Client: The target is a DUF47 family protein from Candidatus Bathyarchaeota archaeon.

Target sequence: MQEAKKAVVIFHYVEKIKSNLIIAVSMLEVLETLDDTGIVGGEKLMVAYFNALIREVNIAANASEAQNFHKVSEKLEEAVEQTKQHNYGNAIRVVSEAISLTTTDGSRAAEILKDKNLI

Starting binder: SAEEIYEELAENRRIFLAKYPNYEYLSYDPDKYTPGEYQRKVAEPYDIRDVMAQILRILELLDELEAAEQ

Predicted starting complex, target first:
């Protein structure tokens, strides 16, 4: 009972965080296409989005027993630094690693729900 | 009653499996994907609102079951 409820909560936060990380990659891909005049403003917006995402990930870490959200937060801090250094390809790679960490917790939660015949 | 709640859980599972028989998460593998390809593959169209609603229904039913079994 309680294990199943914890798995549902993890599943919920995983899907929320995954969606936001996918958006972040899309925004970074746009940032790669900007010229010098657009890039200063674009980077400020991107960093603000990452900082909002870090807050959401920290909420998820405190609200659930998922194992990797603090690592996801660390990856996002790295992505902020890569973005500030104009290393957008590296930022995308680091966010992709964050997506994979997030989906690892999703797989664990889904396996619990499957093992309990809930999905 | 507890029996009715167990029946609703079984029905919710049946509906989920009929809609999402292959629901699973993908891990990043740099040998298979560039980062851009990976995010697009992970974002393949599921009706995420429907998936979330069905998963959250499980939580509602488990809360009702605990109340019914007190």
């Amino acid at each position: 009972m309680q294990e199943a409820k914890k798995a549902v909560v993890i599943f919920h936060y995983v899907e929320k965080i995954k969606s936001n990380l996918i958006i972040a990659v899309s925004m970074l891909e746009v940032l790669e296409t900007l010229d010098d005049t657009g890039i200063v403003g674009g980077e400020k917006l991107m960093v603000a989005y990452f900082n909002a995402l870090i807050r959401e990930v920290n909420i998820a870490a405190n609200a659930s027993e998922a194992q990797n959200f603090h690592k996801v937060s660390e990856k996002l801090e790295e992505a902020v630094e890569q973005t500030k250094q104009h290393n957008y390809g590296n930022a995308i790679r680091v966010v992709s690693e964050a997506i994979s960490l997030t989906t690892t917790d999703g797989s664990r939660a889904a396996e619990i729900l499957k093992d309990k015949n809930l999905i | 009653s507890a029996e009715e709640i167990y029946e609703e859980l079984a029905e919710n599972r049946r509906i989920f499996l009929a809609k999402y028989p292959n629901y699973e998460y993908l891990s990043y593998d740099p040998d298979k994907y560039t980062p851009g390809e990976y995010q697009r593959k992970v974002a393949e169209p599921y009706d995420i609102r429907d998936v979330m609603a069905q998963i959250l229904r499980i939580l509602e039913l488990l809360d009702e079951l605990e109340a019914a079994e007190q």

Consultant: All structures and outcomes here are computed predictions about the interface, not measurements.

Client: In the first round, how do F16D and P35L affect recognition? The binder's F16, in helix 1, rests on target I119, and P35, in helix 2, on target I92 and R93.

Consultant: Predicted recognition suffers. The binder shifts, D16 has no lasting contact, and L35 meets target I22, V25 and I99. Aspartate probably suits the nonpolar I119 poorly, but either replacement could be responsible.

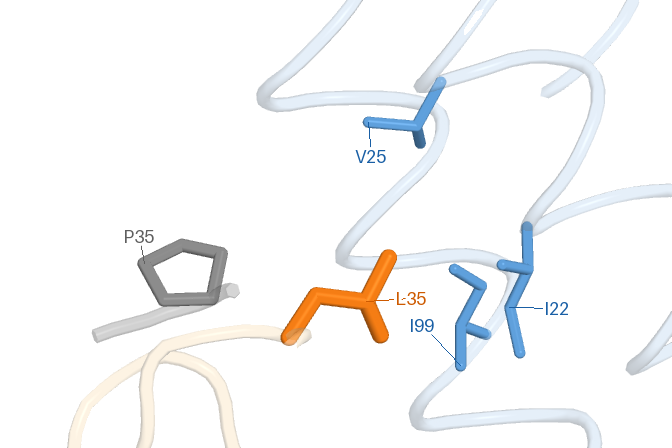
P35L near target I22, V25 and I99, old binder overlaid on the new pose, with the old side chain gray, the new orange and target residues blue. Here and below, any dashes link polar atoms that lie close in one sampled model; the text goes by what most predictions agree on, which may be fewer bonds.

Client: Should we expect improvement from R40K? This helix 2 arginine forms a salt bridge with target E29.

Consultant: No, expect no meaningful change. Lysine keeps the charge but loses the bridge, suggesting that pairing matters little. The starting binder remains our reference.

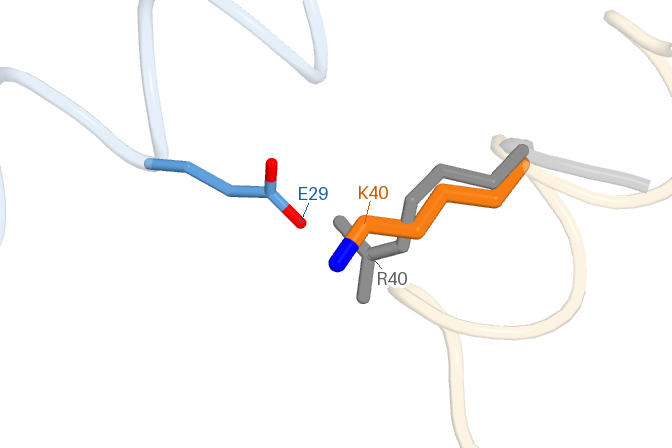
R40K beside target E29.

Client: Would binding be better or worse after Q54I? This helix 3 glutamine has no persistent target contact.

Consultant: Far better, by prediction, and this becomes the reference. I54 makes no persistent contact either. Elsewhere, binder Y23 trades target F11 and E15 for I119, while binder Y25 and Y28 gain target A110 and I99, respectively. Isoleucine may alter the binder's own packing, but the contacts don't establish why it helps.

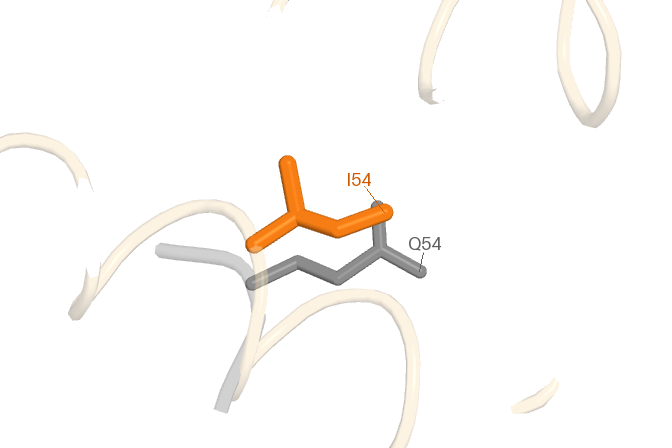
Q54I, with no target residue close enough to show.

Client: How does D63E affect recognition? D63, in helix 3, forms a salt bridge with target K5.

Consultant: Modelled recognition looks essentially the same, so D63 stays. The longer glutamate lies against K5 without the bridge, which seems dispensable.

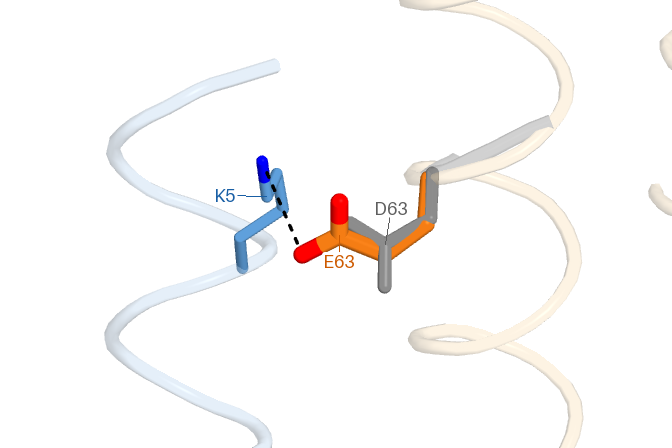
D63E beside target K5.

Client: Should Y28F improve the binder? This loop tyrosine lies against target S96, I99, S100 and T103, its backbone hydrogen-bonding to S100 and T103.

Consultant: No, expect little change, and Y28 stays. Phenylalanine preserves all those interactions, so the ring and backbone probably matter more than the hydroxyl.

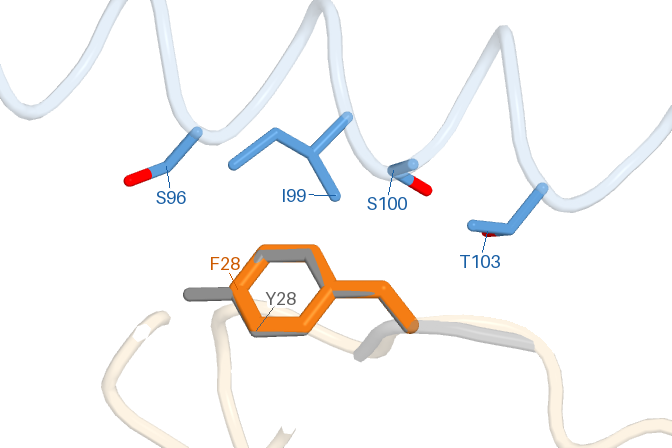
Y28F with target S96, I99, S100 and T103.

Client: Is binding better or worse with R13T and M52L? R13, in helix 1, contacts target N117, L118 and I119, hydrogen-bonding to the backbone of N117 and I119. M52, in helix 3, meets target F11, H12 and E15.

Consultant: Far worse, the predictions say. T13 touches only I119, and L52 has no stable contact. Both shorter side chains may lack reach, though this round cannot divide the blame.

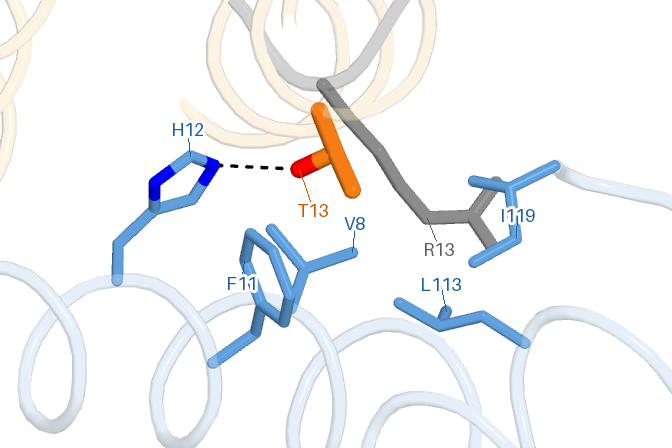
R13T with target V8, F11, H12, L113 and I119, old binder overlaid on the new pose.

Client: What do L9M and F16V in helix 1 do to recognition? L9 grazes target L118, and F16 rests on target I119.

Consultant: Predicted recognition suffers greatly. M9 still grazes L118, V16 only brushes I119, and binder V51 leaves target F11. Valine may be too small, but its effect isn't isolated.

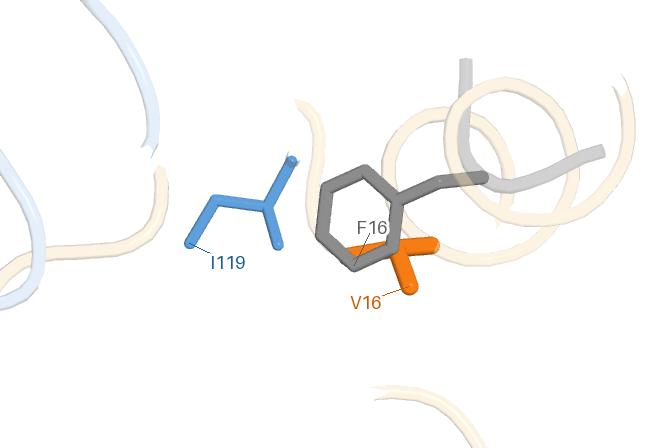
F16V beside target I119.

Client: Should we expect improvement from F16L alone, replacing that ring against target I119?

Consultant: No, expect a steep decline. Leucine still meets I119, although binder I55 loses target L113. Being nonpolar is apparently not enough, and phenylalanine's size and flat shape may matter.

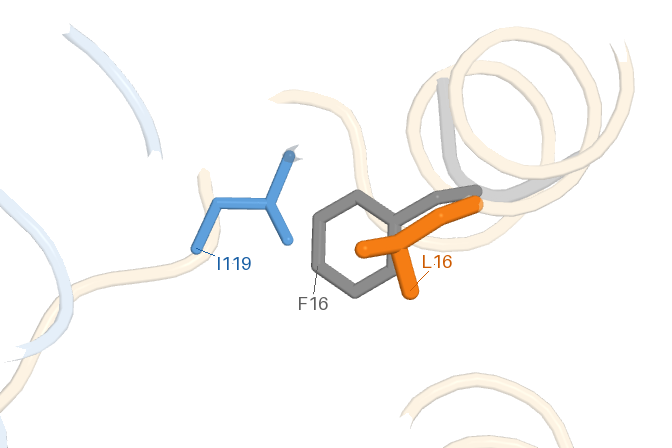
F16L beside target I119, old binder overlaid on the new pose.

Client: Would R13M bind better or worse? It replaces the arginine holding the target's tail, N117 to I119.

Consultant: Far worse, as computed, with no reliable pose to inspect. Methionine is long, but its side chain cannot donate hydrogen bonds to the target's backbone, a plausible cause.

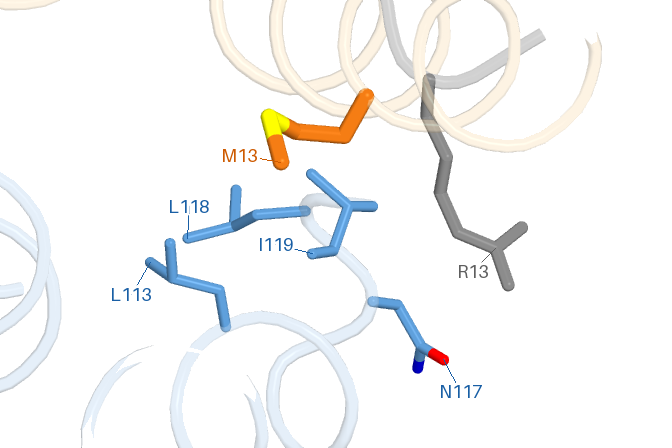
R13M overlaid on the earlier design's pose, with target L113, N117, L118 and I119.

Client: How does recognition respond to F16W and L26M? F16 sits against target I119, while L26, in the binder's loop, skims target T103.

Consultant: It suffers badly in the prediction. W16 reaches target F11 and I119, and M26's backbone hydrogen-bonds to T103. However, the binder shifts and its R13 loses the bond to target N117. Tryptophan's bulk may displace it, though L26M could contribute.

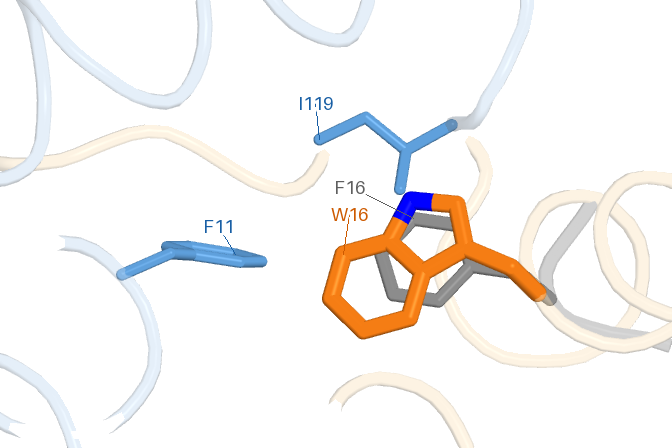
F16W with target F11 and I119, old binder overlaid on the new pose.

Client: Should L56F and I58K in helix 3 improve things? L56 touches target H12, and I58 touches target V8 and L118.

Consultant: No, expect a large decline. F56 retains H12, while K58 contacts L118 and hydrogen-bonds to its backbone but loses V8. Placing a charge among nonpolar residues may cost more than that bond repays, although L56F cannot be excluded.

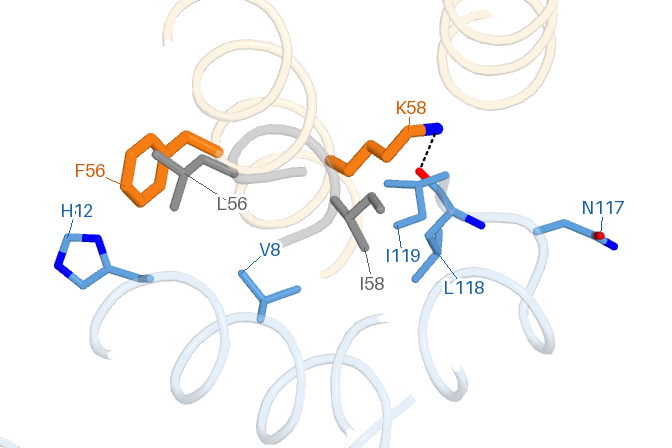
I58K and L56F with target V8, H12, N117, L118 and I119.

Client: Better or worse after Y23F? This loop tyrosine leans on target I119, and its backbone hydrogen-bonds to target K114.

Consultant: Predicted binding is worse. F23 keeps those interactions, while binder Y38 loses target K18 and other loop contacts appear. The contacts don't clearly explain why removing the hydroxyl hurts.

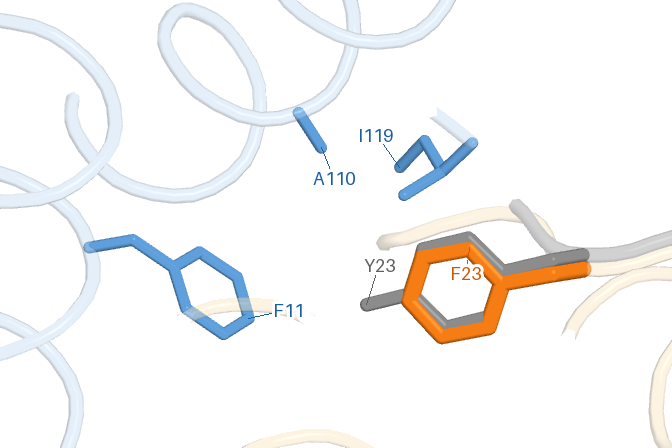
Y23F with target F11, A110 and I119.

Client: What happens to recognition with Y25E and L65I? The loop's Y25 nestles among target F11, E15, T103, G106, S107 and A110, hydrogen-bonding to E15. L65, in helix 3, touches target M1.

Consultant: Modelled recognition suffers severely. I65 keeps M1, but E25 holds no lasting contact. Losing the ring and bringing negative charge near target E15 is the likelier cause, though the pairing leaves that unproven.

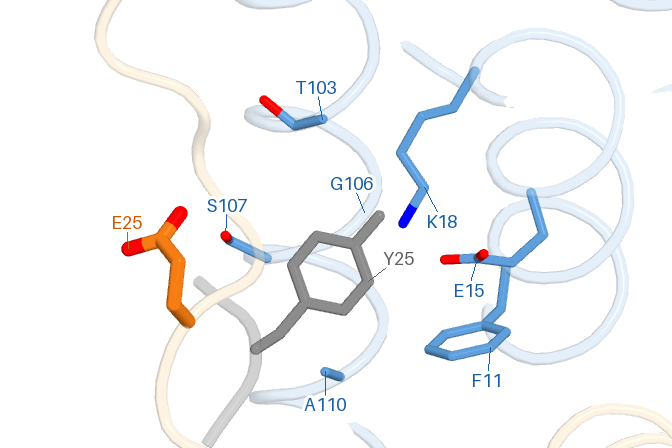
Y25E with target F11, E15, K18, T103, G106, S107 and A110.

Client: Should we expect a gain from R13E, where arginine bonds to the backbone of target N117 and I119?

Consultant: No, expect a sharp decline. Glutamate still touches N117, L118 and I119, but the hydrogen bonds vanish. Together with the threonine and methionine results, this suggests the tail needs a long hydrogen-bond donor.

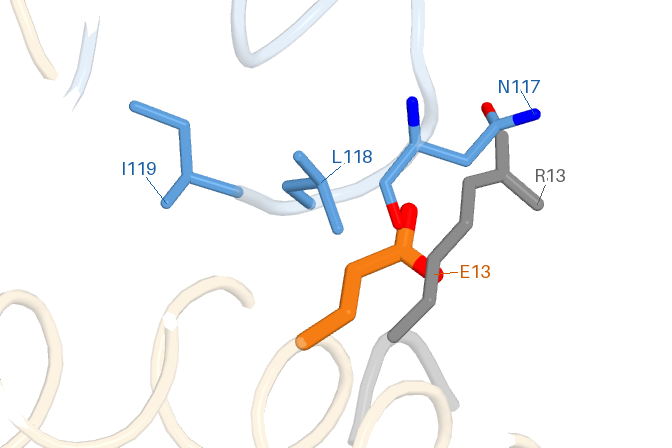
R13E with target N117, L118 and I119.

Client: Would L26I with D63N bind better or worse? Binder L26 skims target T103, and D63 pairs with the charge of target K5.

Consultant: Neither, it is predicted to be similar, so the reference stands. I26 has no regular contact, and neutral N63 hydrogen-bonds to K5, again suggesting the salt bridge is optional.

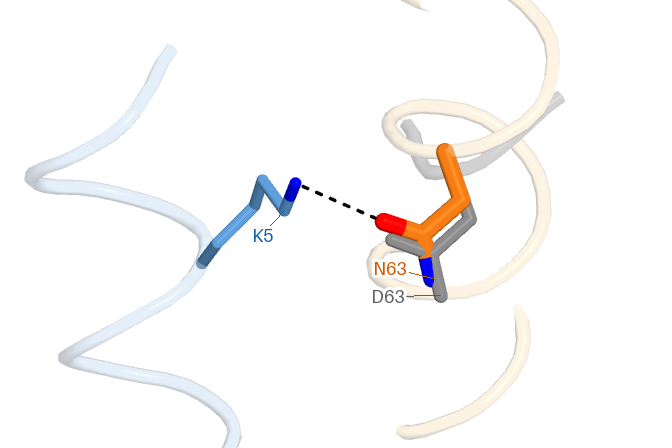
D63N beside target K5.

Client: How do S27E and E69L affect recognition? The loop's S27 lightly brushes target T103, T104 and S107, while E69, in helix 3, has no sustained contact.

Consultant: Predicted recognition improves, and both replacements join the reference. E27 lies against T104 and S107 and hydrogen-bonds to them, while L69 just grazes target M1. Glutamate's longer reach toward those hydroxyl-bearing residues probably helps, but neither replacement can take sole credit.

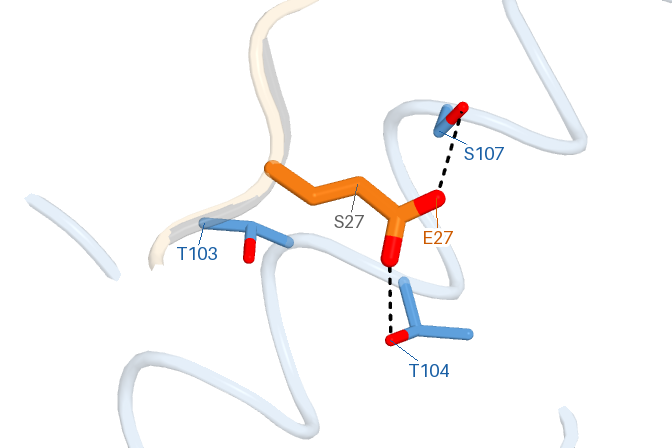
S27E with target T103, T104 and S107.

Client: Should L9P and L56H improve the binder? L9, in helix 1, grazes target L118, and L56, in helix 3, meets target H12.

Consultant: No, expect a major decline, and no dependable pose emerges. Proline may break helix 1, which carries R13 and F16, though the more polar histidine could also hurt.

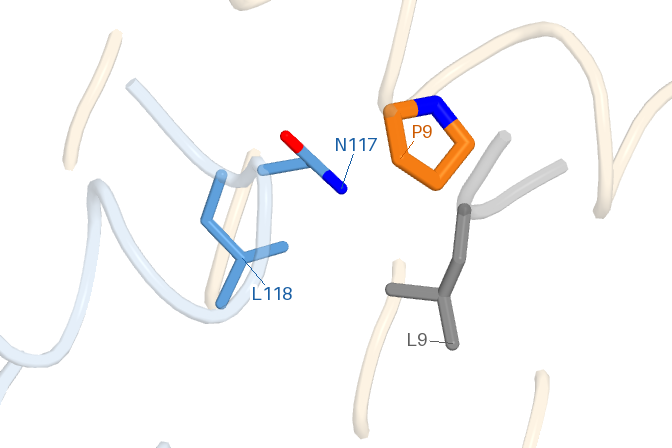
L9P with target N117 and L118.

Client: Which design is best overall?

Consultant: The one carrying Q54I, S27E and E69L, predicted to be far better than the start, with a confidently modelled interface.

Final binder: SAEEIYEELAENRRIFLAKYPNYEYLEYDPDKYTPGEYQRKVAEPYDIRDVMAIILRILELLDELEAALQ

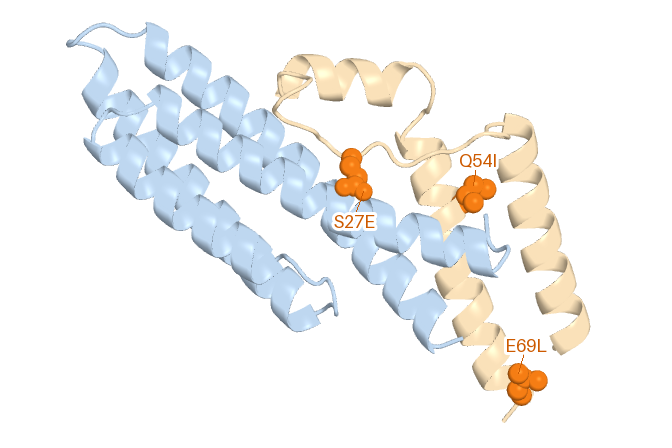
The final complex, target pale blue and binder pale orange, with side chains that differ from the start as orange spheres.

Client: What does this target want from a binder?

Consultant: The predictions favor arginine at binder position 13, bonding to the backbone of the target's tail, and phenylalanine at 16 against target I119. In the binder's loop, they favor tyrosines at 23 and 25, an aromatic ring at 28, and probably glutamate at 27, facing target T104 and S107.

Along helix 3, the binder's nonpolar M52, I55, I58, L59 and L62 cover the target's first helix, including V8 and F11. Isoleucine is strongly favored at 54 despite making no steady contact, whereas the salt bridges from 40 and 63 look optional.

The predictions argue against removing R13's hydrogen bonds, resizing F16 or dropping Y23's hydroxyl. Less certainly, since these come in pairs, they also discourage a negative charge at 25, a positive one at 58, a shorter side chain at 52 and proline within helix 1.